# A minibinder against a sigma24 factor

The target was the RNA polymerase sigma24 factor from Saccharothrix, or possibly one domain of it. Sigma factors direct bacterial RNA polymerase to promoters.

The site was mostly helical, mixing aliphatic and aromatic side chains with arginines and acidic residues. The binder was a 64-residue miniprotein with three helices.

Target sequence: MRSDPGSPEGFAEFVAERSDSLVRAAWLLTGDEHKAEDLVQVALVRLWERWSKVDEPGAYARRVLYTTYVTWWRRRWRAETPSAAVPDTVTRDDVAGDAVVRLAVRARLARLSSRQRAVVVLRYFEDCSVEEAARALGCSTGSIKTHTSRALAVLREDAVLRTLMEEGVVL

Starting binder sequence: SSEELEEDARRLLERLKANPKYAEKARRAERIYKREKKEAKEDGDDDPEGLAFGFALILAASVI

Structure prediction before any mutation:
Amino acid sequence: MRSDPGSPEGFAEFVAERSDSLVRAAWLLTGDEHKAEDLVQVALVRLWERWSKVDEPGAYARRVLYTTYVTWWRRRWRAETPSAAVPDTVTRDDVAGDAVVRLAVRARLARLSSRQRAVVVLRYFEDCSVEEAARALGCSTGSIKTHTSRALAVLREDAVLRTLMEEGVVL
Amino acid sequence: SSEELEEDARRLLERLKANPKYAEKARRAERIYKREKKEAKEDGDDDPEGLAFGFALILAASVI
Repeated sequence: MRSDPGSPEGFAEFVAERSDSLVRAAWLLTGDEHKAEDLVQVALVRLWERWSKVDEPGAYARRVLYTTYVTWWRRRWRAETPSAAVPDTVTRDDVAGDAVVRLAVRARLARLSSRQRAVVVLRYFEDCSVEEAARALGCSTGSIKTHTSRALAVLREDAVLRTLMEEGVVL
Repeated sequence: SSEELEEDARRLLERLKANPKYAEKARRAERIYKREKKEAKEDGDDDPEGLAFGFALILAASVI
């Protein structure tokens, strides 16, 4: 049975409060504003369809976002060359520096496998416990720890990331 | 080294805390780092270099 045709009042408030964090996670995962919007849209539509049934809407939306990301990465995005993000849409004085940092962070995350990237974003950007990350990805806590360790090993060999941390945040 | 990276990250943390635009995100990043450090110690998973990189990465992302 389809959910209600109109959005419930609580759903609109949830979107207003939480959409920025979902978009940020989606952007960190994809490096592309359009792909990030597509992921968030899927997560919010799925949440809307089940709004009256879910106990923890934030956790549900997160699970949909991350599992959809892994699936779409495997099916349709792995073969795509990461495009240069379009920083020319940036208009503020601080934003040129911010855009460089965003590109560099995303470029370093792109060196990770899709699962390693998801784990890093869940654990380090979304403040998820090992258990929460395991539920979001539908895997064991041991798998979360293994992928975290492997991801950090890849990142710590990255001299560009180290240099960028030193330079990109001195504004 | 992990010591240099952690010191650079702590300097950045203090600058971000002093800036109202980023202060809340900086405090959140510090809380995440402290949690990860505590959990790694409890699990016997001693990777201070990895933890320092994670902290620096979260801080860099705070301006995103």

All structures and binding outcomes here were computed, not measured. Each step mutated the baseline, meaning the best binder up to that point.

## Step 1: Ile58 to Arg

Given Ile58 to Arg, binding was expected to be greatly improved. In the binder's third helix, isoleucine had rested against target Tyr124. Arginine kept that contact and added a salt bridge to target Asp127 and a hydrogen bond to the backbone of target Arg123.

These gains probably outweighed the nearby positive charge of Arg123, although the whole binder also shifted: its Phe53 reached target Leu152, its Leu57 reached target Tyr124, and its Arg31 lost a salt bridge to Asp127. This variant became the baseline.

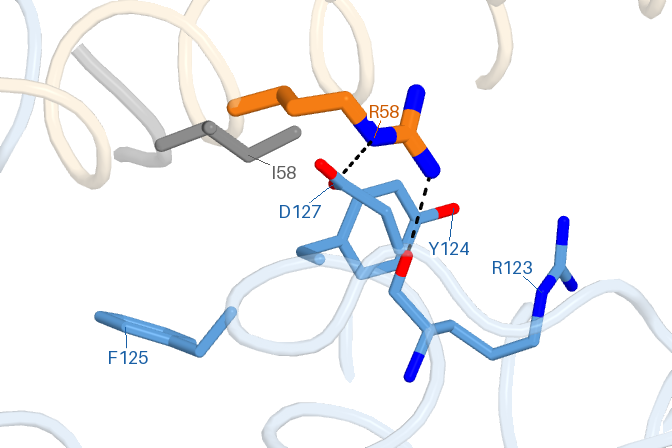
Ile58 to Arg, with the old side chain gray, the new one orange, and target Arg123, Tyr124, Phe125 and Asp127 blue. In every panel, a dashed line is a polar contact in that particular model; the text counts only contacts that most of the models share.

## Step 2: Glu49 to Leu and Arg58 to Glu

With Glu49 to Leu and Arg58 to Glu, the predicted grip on the target loosened sharply. Glu49 had lain against target Arg156 and Arg58 had paired with target Asp127, but the variant could not be placed reliably. Repulsion between Glu58 and Asp127 was a reasonable suspicion, though neither mutation was tested alone. Both were discarded.

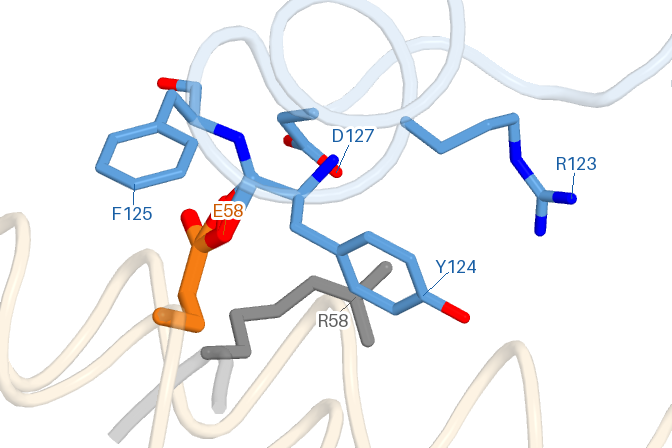
Arg58 to Glu, with target Arg123, Tyr124, Phe125 and Asp127.

## Step 3: Gly50 to Glu

Relative to the baseline, Gly50 to Glu improved modelled binding. Glycine, in the third helix, had only grazed target Leu152 and Arg156. Glutamate settled against target Ser149 and Leu152 and hydrogen-bonded to the serine. Its methylene groups apparently suited the leucine while its carboxylate found a polar partner, and replacing glycine may also have steadied the helix. Glu50 was carried forward.

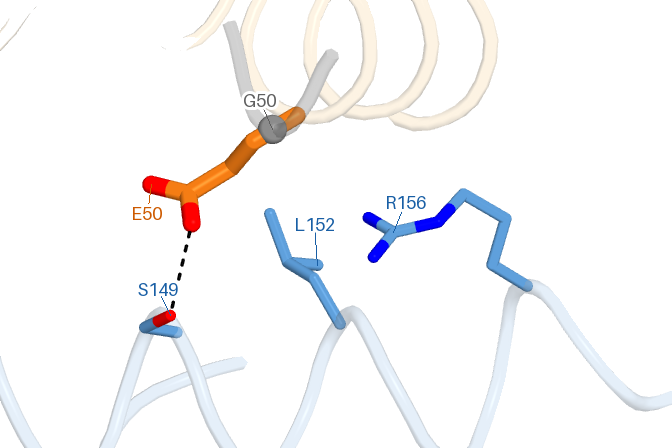
Gly50 to Glu, with target Ser149, Leu152 and Arg156.

## Step 4: Glu36 to Ile

In short, Glu36 to Ile gave much worse predicted binding. From the second helix, glutamate had formed a salt bridge with target Arg123. Isoleucine found no lasting partner, and binder Arg58 stopped packing against target Asp127. The lost charge pair probably mattered, perhaps because it offset the positive charge near Arg58. Glu36 stayed.

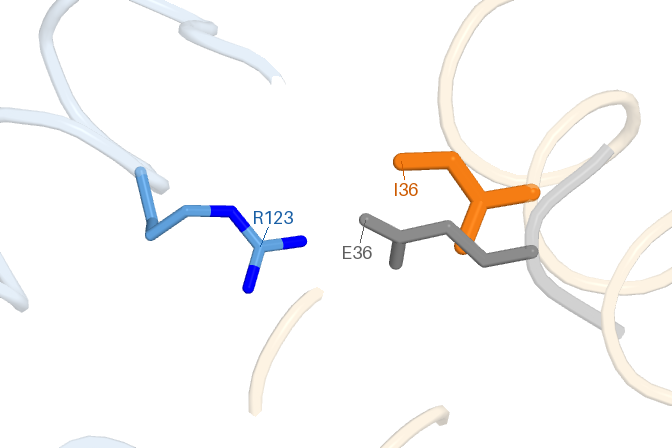
Glu36 to Ile, with target Arg123.

## Step 5: Ala56 to Leu

Computed affinity after Ala56 to Leu stayed near that of the baseline. Alanine, in the third helix, had scarcely reached target Met165, whereas leucine packed against it. Elsewhere, binder Asp8 gained a salt bridge to target Arg162, and binder Ile64 left target Val101. The added hydrophobic contact brought no evident net benefit, and alanine was retained.

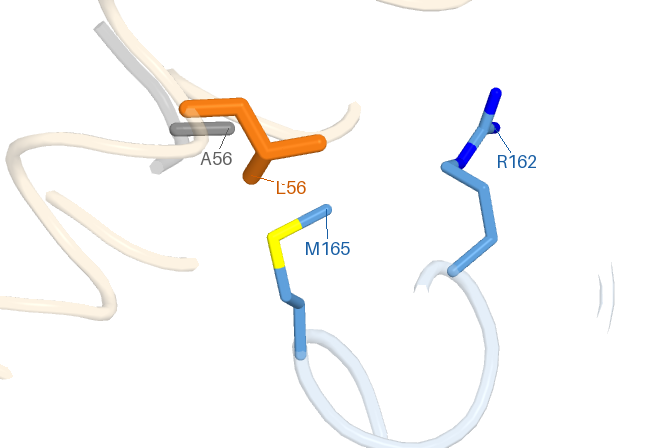
Ala56 to Leu, with target Arg162 and Met165.

## Step 6: Tyr22 to Arg and Phe53 to Trp

With Tyr22 to Arg and Phe53 to Trp in place, the binder was predicted to bind far worse. At loop position 22, a hydrogen bond to target Asp98 became a salt bridge, joined by a hydrogen bond to the backbone of target Leu171.

In the third helix, Phe53 had contacted target Leu152, Leu155, Arg156 and Met165. Tryptophan exchanged Leu152 and Leu155 for target Leu161 and Arg162. The larger ring may have fitted poorly, but its effect was not isolated. Neither mutation was kept.

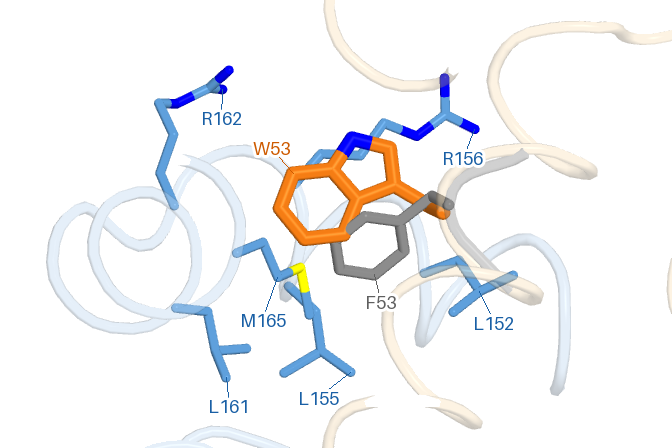
Phe53 to Trp, with target Leu152, Leu155, Arg156, Leu161, Arg162 and Met165.

## Step 7: Tyr22 to Asn

Given Tyr22 to Asn, binding was expected to be essentially unaltered. Tyrosine's hydrogen bond to target Asp98 disappeared, and the shorter asparagine made no persistent contact. That bond therefore seemed to contribute little, as often happens where water can substitute. The baseline stood.

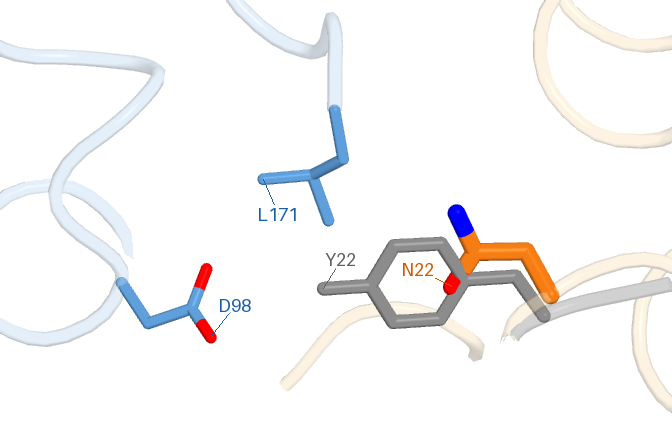
Tyr22 to Asn, with target Asp98 and Leu171.

## Step 8: Gly54 to Ile

The modelled grip of the Gly54 to Ile variant loosened greatly. Glycine, in the third helix, had lightly brushed target Tyr124 and Leu152, and isoleucine packed against both. However, binder Glu50 lost its hydrogen bond and packing with target Ser149, and binder Arg58 its packing with target Asp127. The branched side chain probably acted as a wedge where the helix needed to lie close. Gly54 stayed.

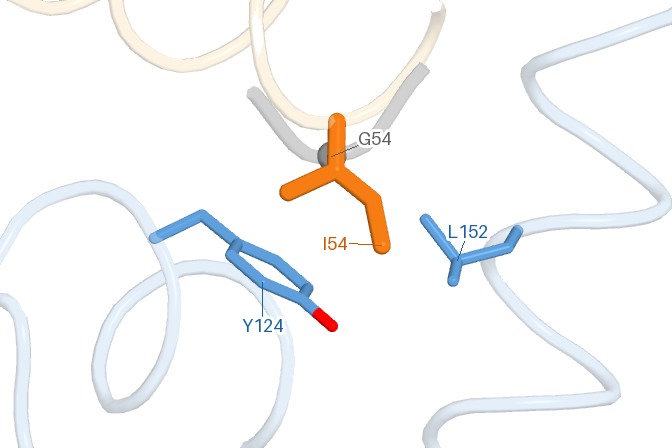
Gly54 to Ile, with target Tyr124 and Leu152.

## Step 9: Tyr22 to Arg and Gly54 to Ile

Relative to the baseline, Tyr22 to Arg with Gly54 to Ile made predicted binding deteriorate severely. Arg22 replaced the hydrogen bond to target Asp98 with a salt bridge. Ile54 again pressed on target Tyr124 and Leu152, with the same losses at binder Glu50 and Arg58. Since Ile54 alone had done similar harm, it was the likely cause, and Arg22 did not rescue it. Both were dropped.

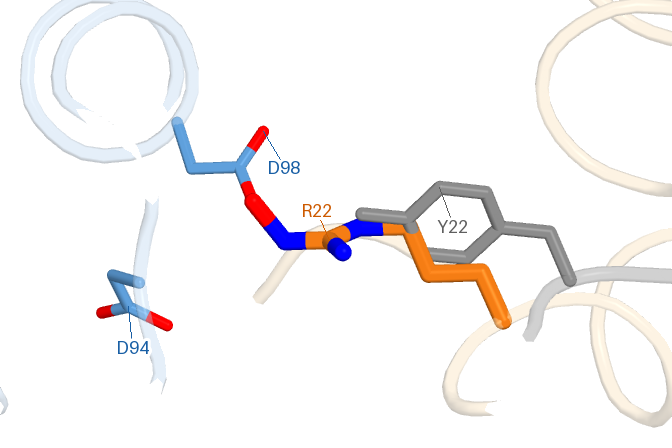
Tyr22 to Arg, with target Asp94 and Asp98.

## Step 10: Arg58 to Tyr

Briefly put, Arg58 to Tyr gave much worse computed binding. Tyrosine preserved the packing against target Tyr124 but lost the salt bridge to target Asp127 and the hydrogen bond to the backbone of target Arg123. Binder Glu49 also lost a salt bridge to target Arg156. Together with the original isoleucine, this suggested that packing alone was insufficient at position 58. Arginine remained.

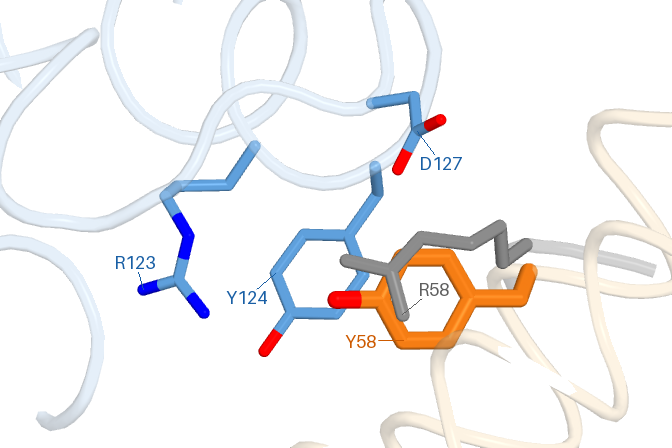
Arg58 to Tyr, with target Arg123, Tyr124 and Asp127.

## Step 11: Glu36 to Trp and Phe53 to Asp

Following Glu36 to Trp and Phe53 to Asp, predicted affinity decreased steeply. Trp36 lay against target Cys128 and Ser129, giving up the salt bridge to target Arg123. Asp53 gained a salt bridge to target Arg156 and still touched target Leu152, but lost target Leu155 and Met165. The new contacts apparently could not replace the original charge pair and aromatic packing, though each mutation's share was unresolved. The baseline was unchanged.

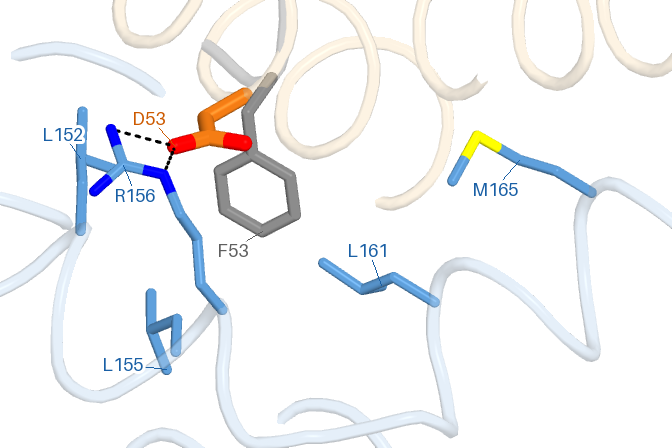
Phe53 to Asp, with target Leu152, Leu155, Arg156, Leu161 and Met165.

## Step 12: Glu50 to Gly and Phe53 to Ala

Carrying Glu50 to Gly and Phe53 to Ala, the binder was expected to bind worse. Glycine gave up the hydrogen bond to target Ser149, and alanine retained only target Leu152 from the ring's partners. Reversing step 3 could itself account for a decline, so the cost of removing the ring remained uncertain. Neither mutation was adopted.

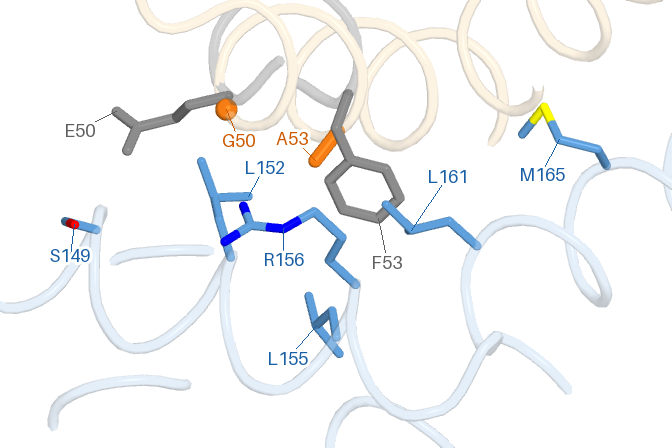
Phe53 to Ala and Glu50 to Gly, with target Ser149, Leu152, Leu155, Arg156, Leu161 and Met165.

## Step 13: Asp8 to Ile and Ala61 to Leu

Given Asp8 to Ile and Ala61 to Leu, the prediction was improved binding. In the first helix, Asp8 had sat near the like charge of target Glu166. Isoleucine removed that pairing and packed against target Arg162, Met165 and Glu166.

In the third helix, Ala61 had touched target Phe125 and hydrogen-bonded through its backbone to target Arg24. Leucine lost that bond but spanned target Leu28, Tyr124 and Phe125. Relief of repulsion, fuller hydrophobic packing, or both could explain the gain. Both mutations entered the baseline.

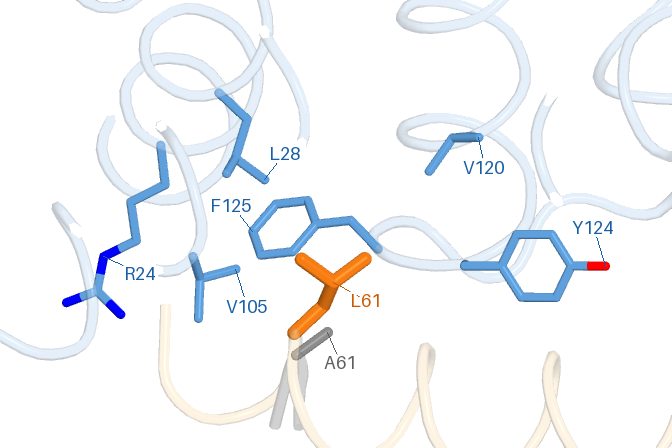
Ala61 to Leu, with target Arg24, Leu28, Val105, Val120, Tyr124 and Phe125.

## Step 14: Arg28 to His and Leu61 to Lys

With Arg28 to His and Leu61 to Lys, the computed grip loosened. Arg28, in the second helix, had formed a salt bridge with target Asp127, which histidine hardly reached. Lys61 made its own bridge to Asp127 and kept target Tyr124 and Phe125, but lost target Leu28. Either losing the arginine or placing a charge among hydrophobic residues may have been responsible. Both mutations were set aside.

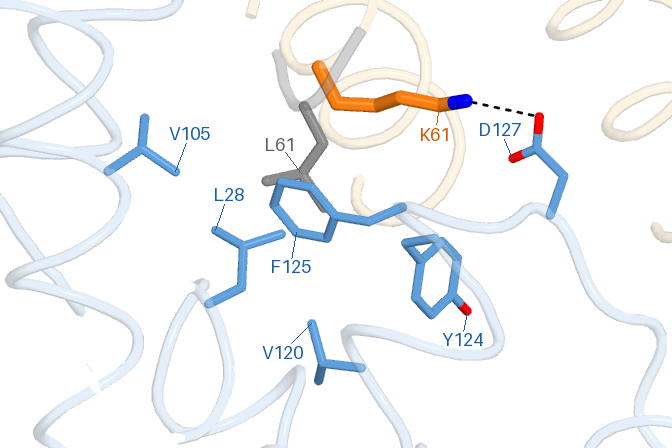
Leu61 to Lys, with target Leu28, Val105, Val120, Tyr124, Phe125 and Asp127.

## Step 15: Asn19 to Ile and Tyr22 to His

Relative to the baseline, Asn19 to Ile with Tyr22 to His left modelled binding about unchanged. In the binder's loop, Asn19 had skimmed target Leu171, while isoleucine rested on target Val170. His22 lost tyrosine's contacts with target Asp98 and Leu171. The effects might have cancelled, although step 7 had already suggested that tyrosine was dispensable. Neither was carried forward.

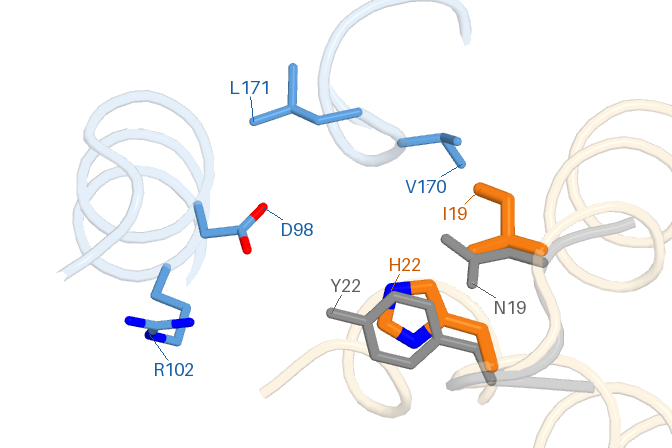
Tyr22 to His and Asn19 to Ile, with target Asp98, Arg102, Val170 and Leu171.

## Step 16: Glu49 to Gln

For Glu49 to Gln, the prediction in brief was no real change. Glutamate, early in the third helix, by now made only glancing contact with target Arg156, and glutamine packed against that residue. Their salt bridge had been lost in step 13, which probably explained why the charge was expendable. Glu49 stayed.

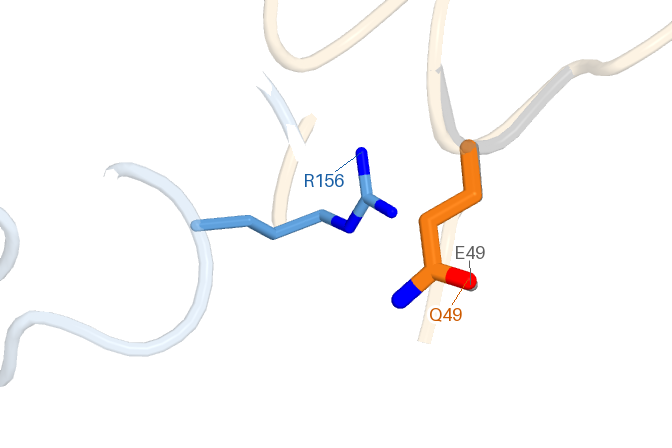
Glu49 to Gln, with target Arg156.

## Step 17: Ile8 to Met and Lys37 to Arg

Following Ile8 to Met and Lys37 to Arg, predicted affinity was roughly maintained. Methionine covered target Arg162, Met165 and Glu166 as isoleucine had, suggesting that either nonpolar side chain could serve. Neither residue at position 37, in the second helix, engaged the target consistently. The baseline was kept.

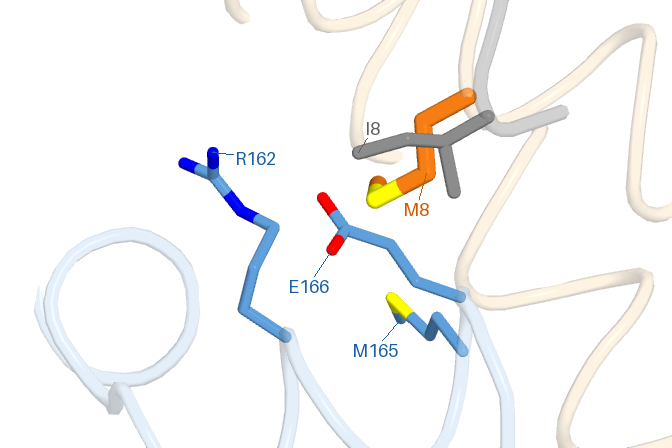
Ile8 to Met, with target Arg162, Met165 and Glu166.

## The best design

The best design overall came from step 13 and combined Asp8 to Ile, Gly50 to Glu, Ile58 to Arg and Ala61 to Leu. It was predicted to bind far better than the start, with a confidently modelled interface.

Final binder sequence: SSEELEEIARRLLERLKANPKYAEKARRAERIYKREKKEAKEDGDDDPEELAFGFALRLALSVI

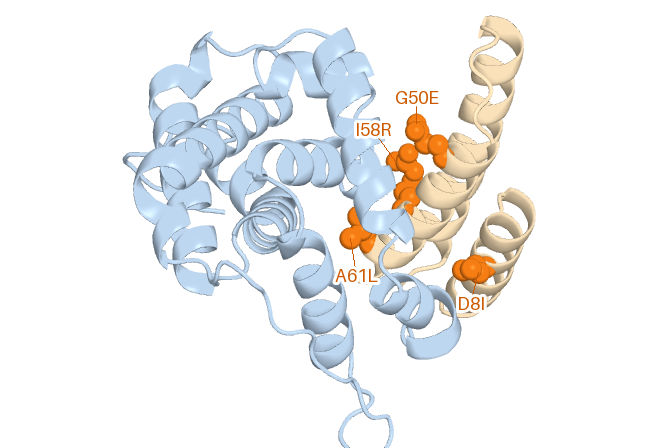
The final complex, with the target pale blue, the binder pale orange, and side chains differing from the start as orange spheres.

## What this target wants from a binder

The predictions favored an interface carried by the binder's third helix, supported by charge pairing from the second. The clearest preferences were arginine at 58, addressing target Asp127, Tyr124 and the Arg123 backbone, and glutamate at 36, pairing with target Arg123. Glutamate at 50 helped beside target Ser149, while glycine at 54 apparently let the helix lie close.

Evidence from paired mutations was less direct. It favored phenylalanine at 53 against target Leu152, Leu155 and Met165, leucine at 61 against target Leu28, Tyr124 and Phe125, and a nonpolar residue at 8 near target Glu166. Binder positions 19, 37, 49 and 56 each tolerated a substitution without benefit, and position 22 accepted asparagine or histidine.

The predictions argued against bulk at 54 and against replacing the charges at 36 or 58 with side chains that could only pack. More tentatively, they disfavored an acid at 58, replacing Phe53, and combining His28 with Lys61. An added contact was no guarantee of better predicted binding, especially when it displaced useful contacts nearby.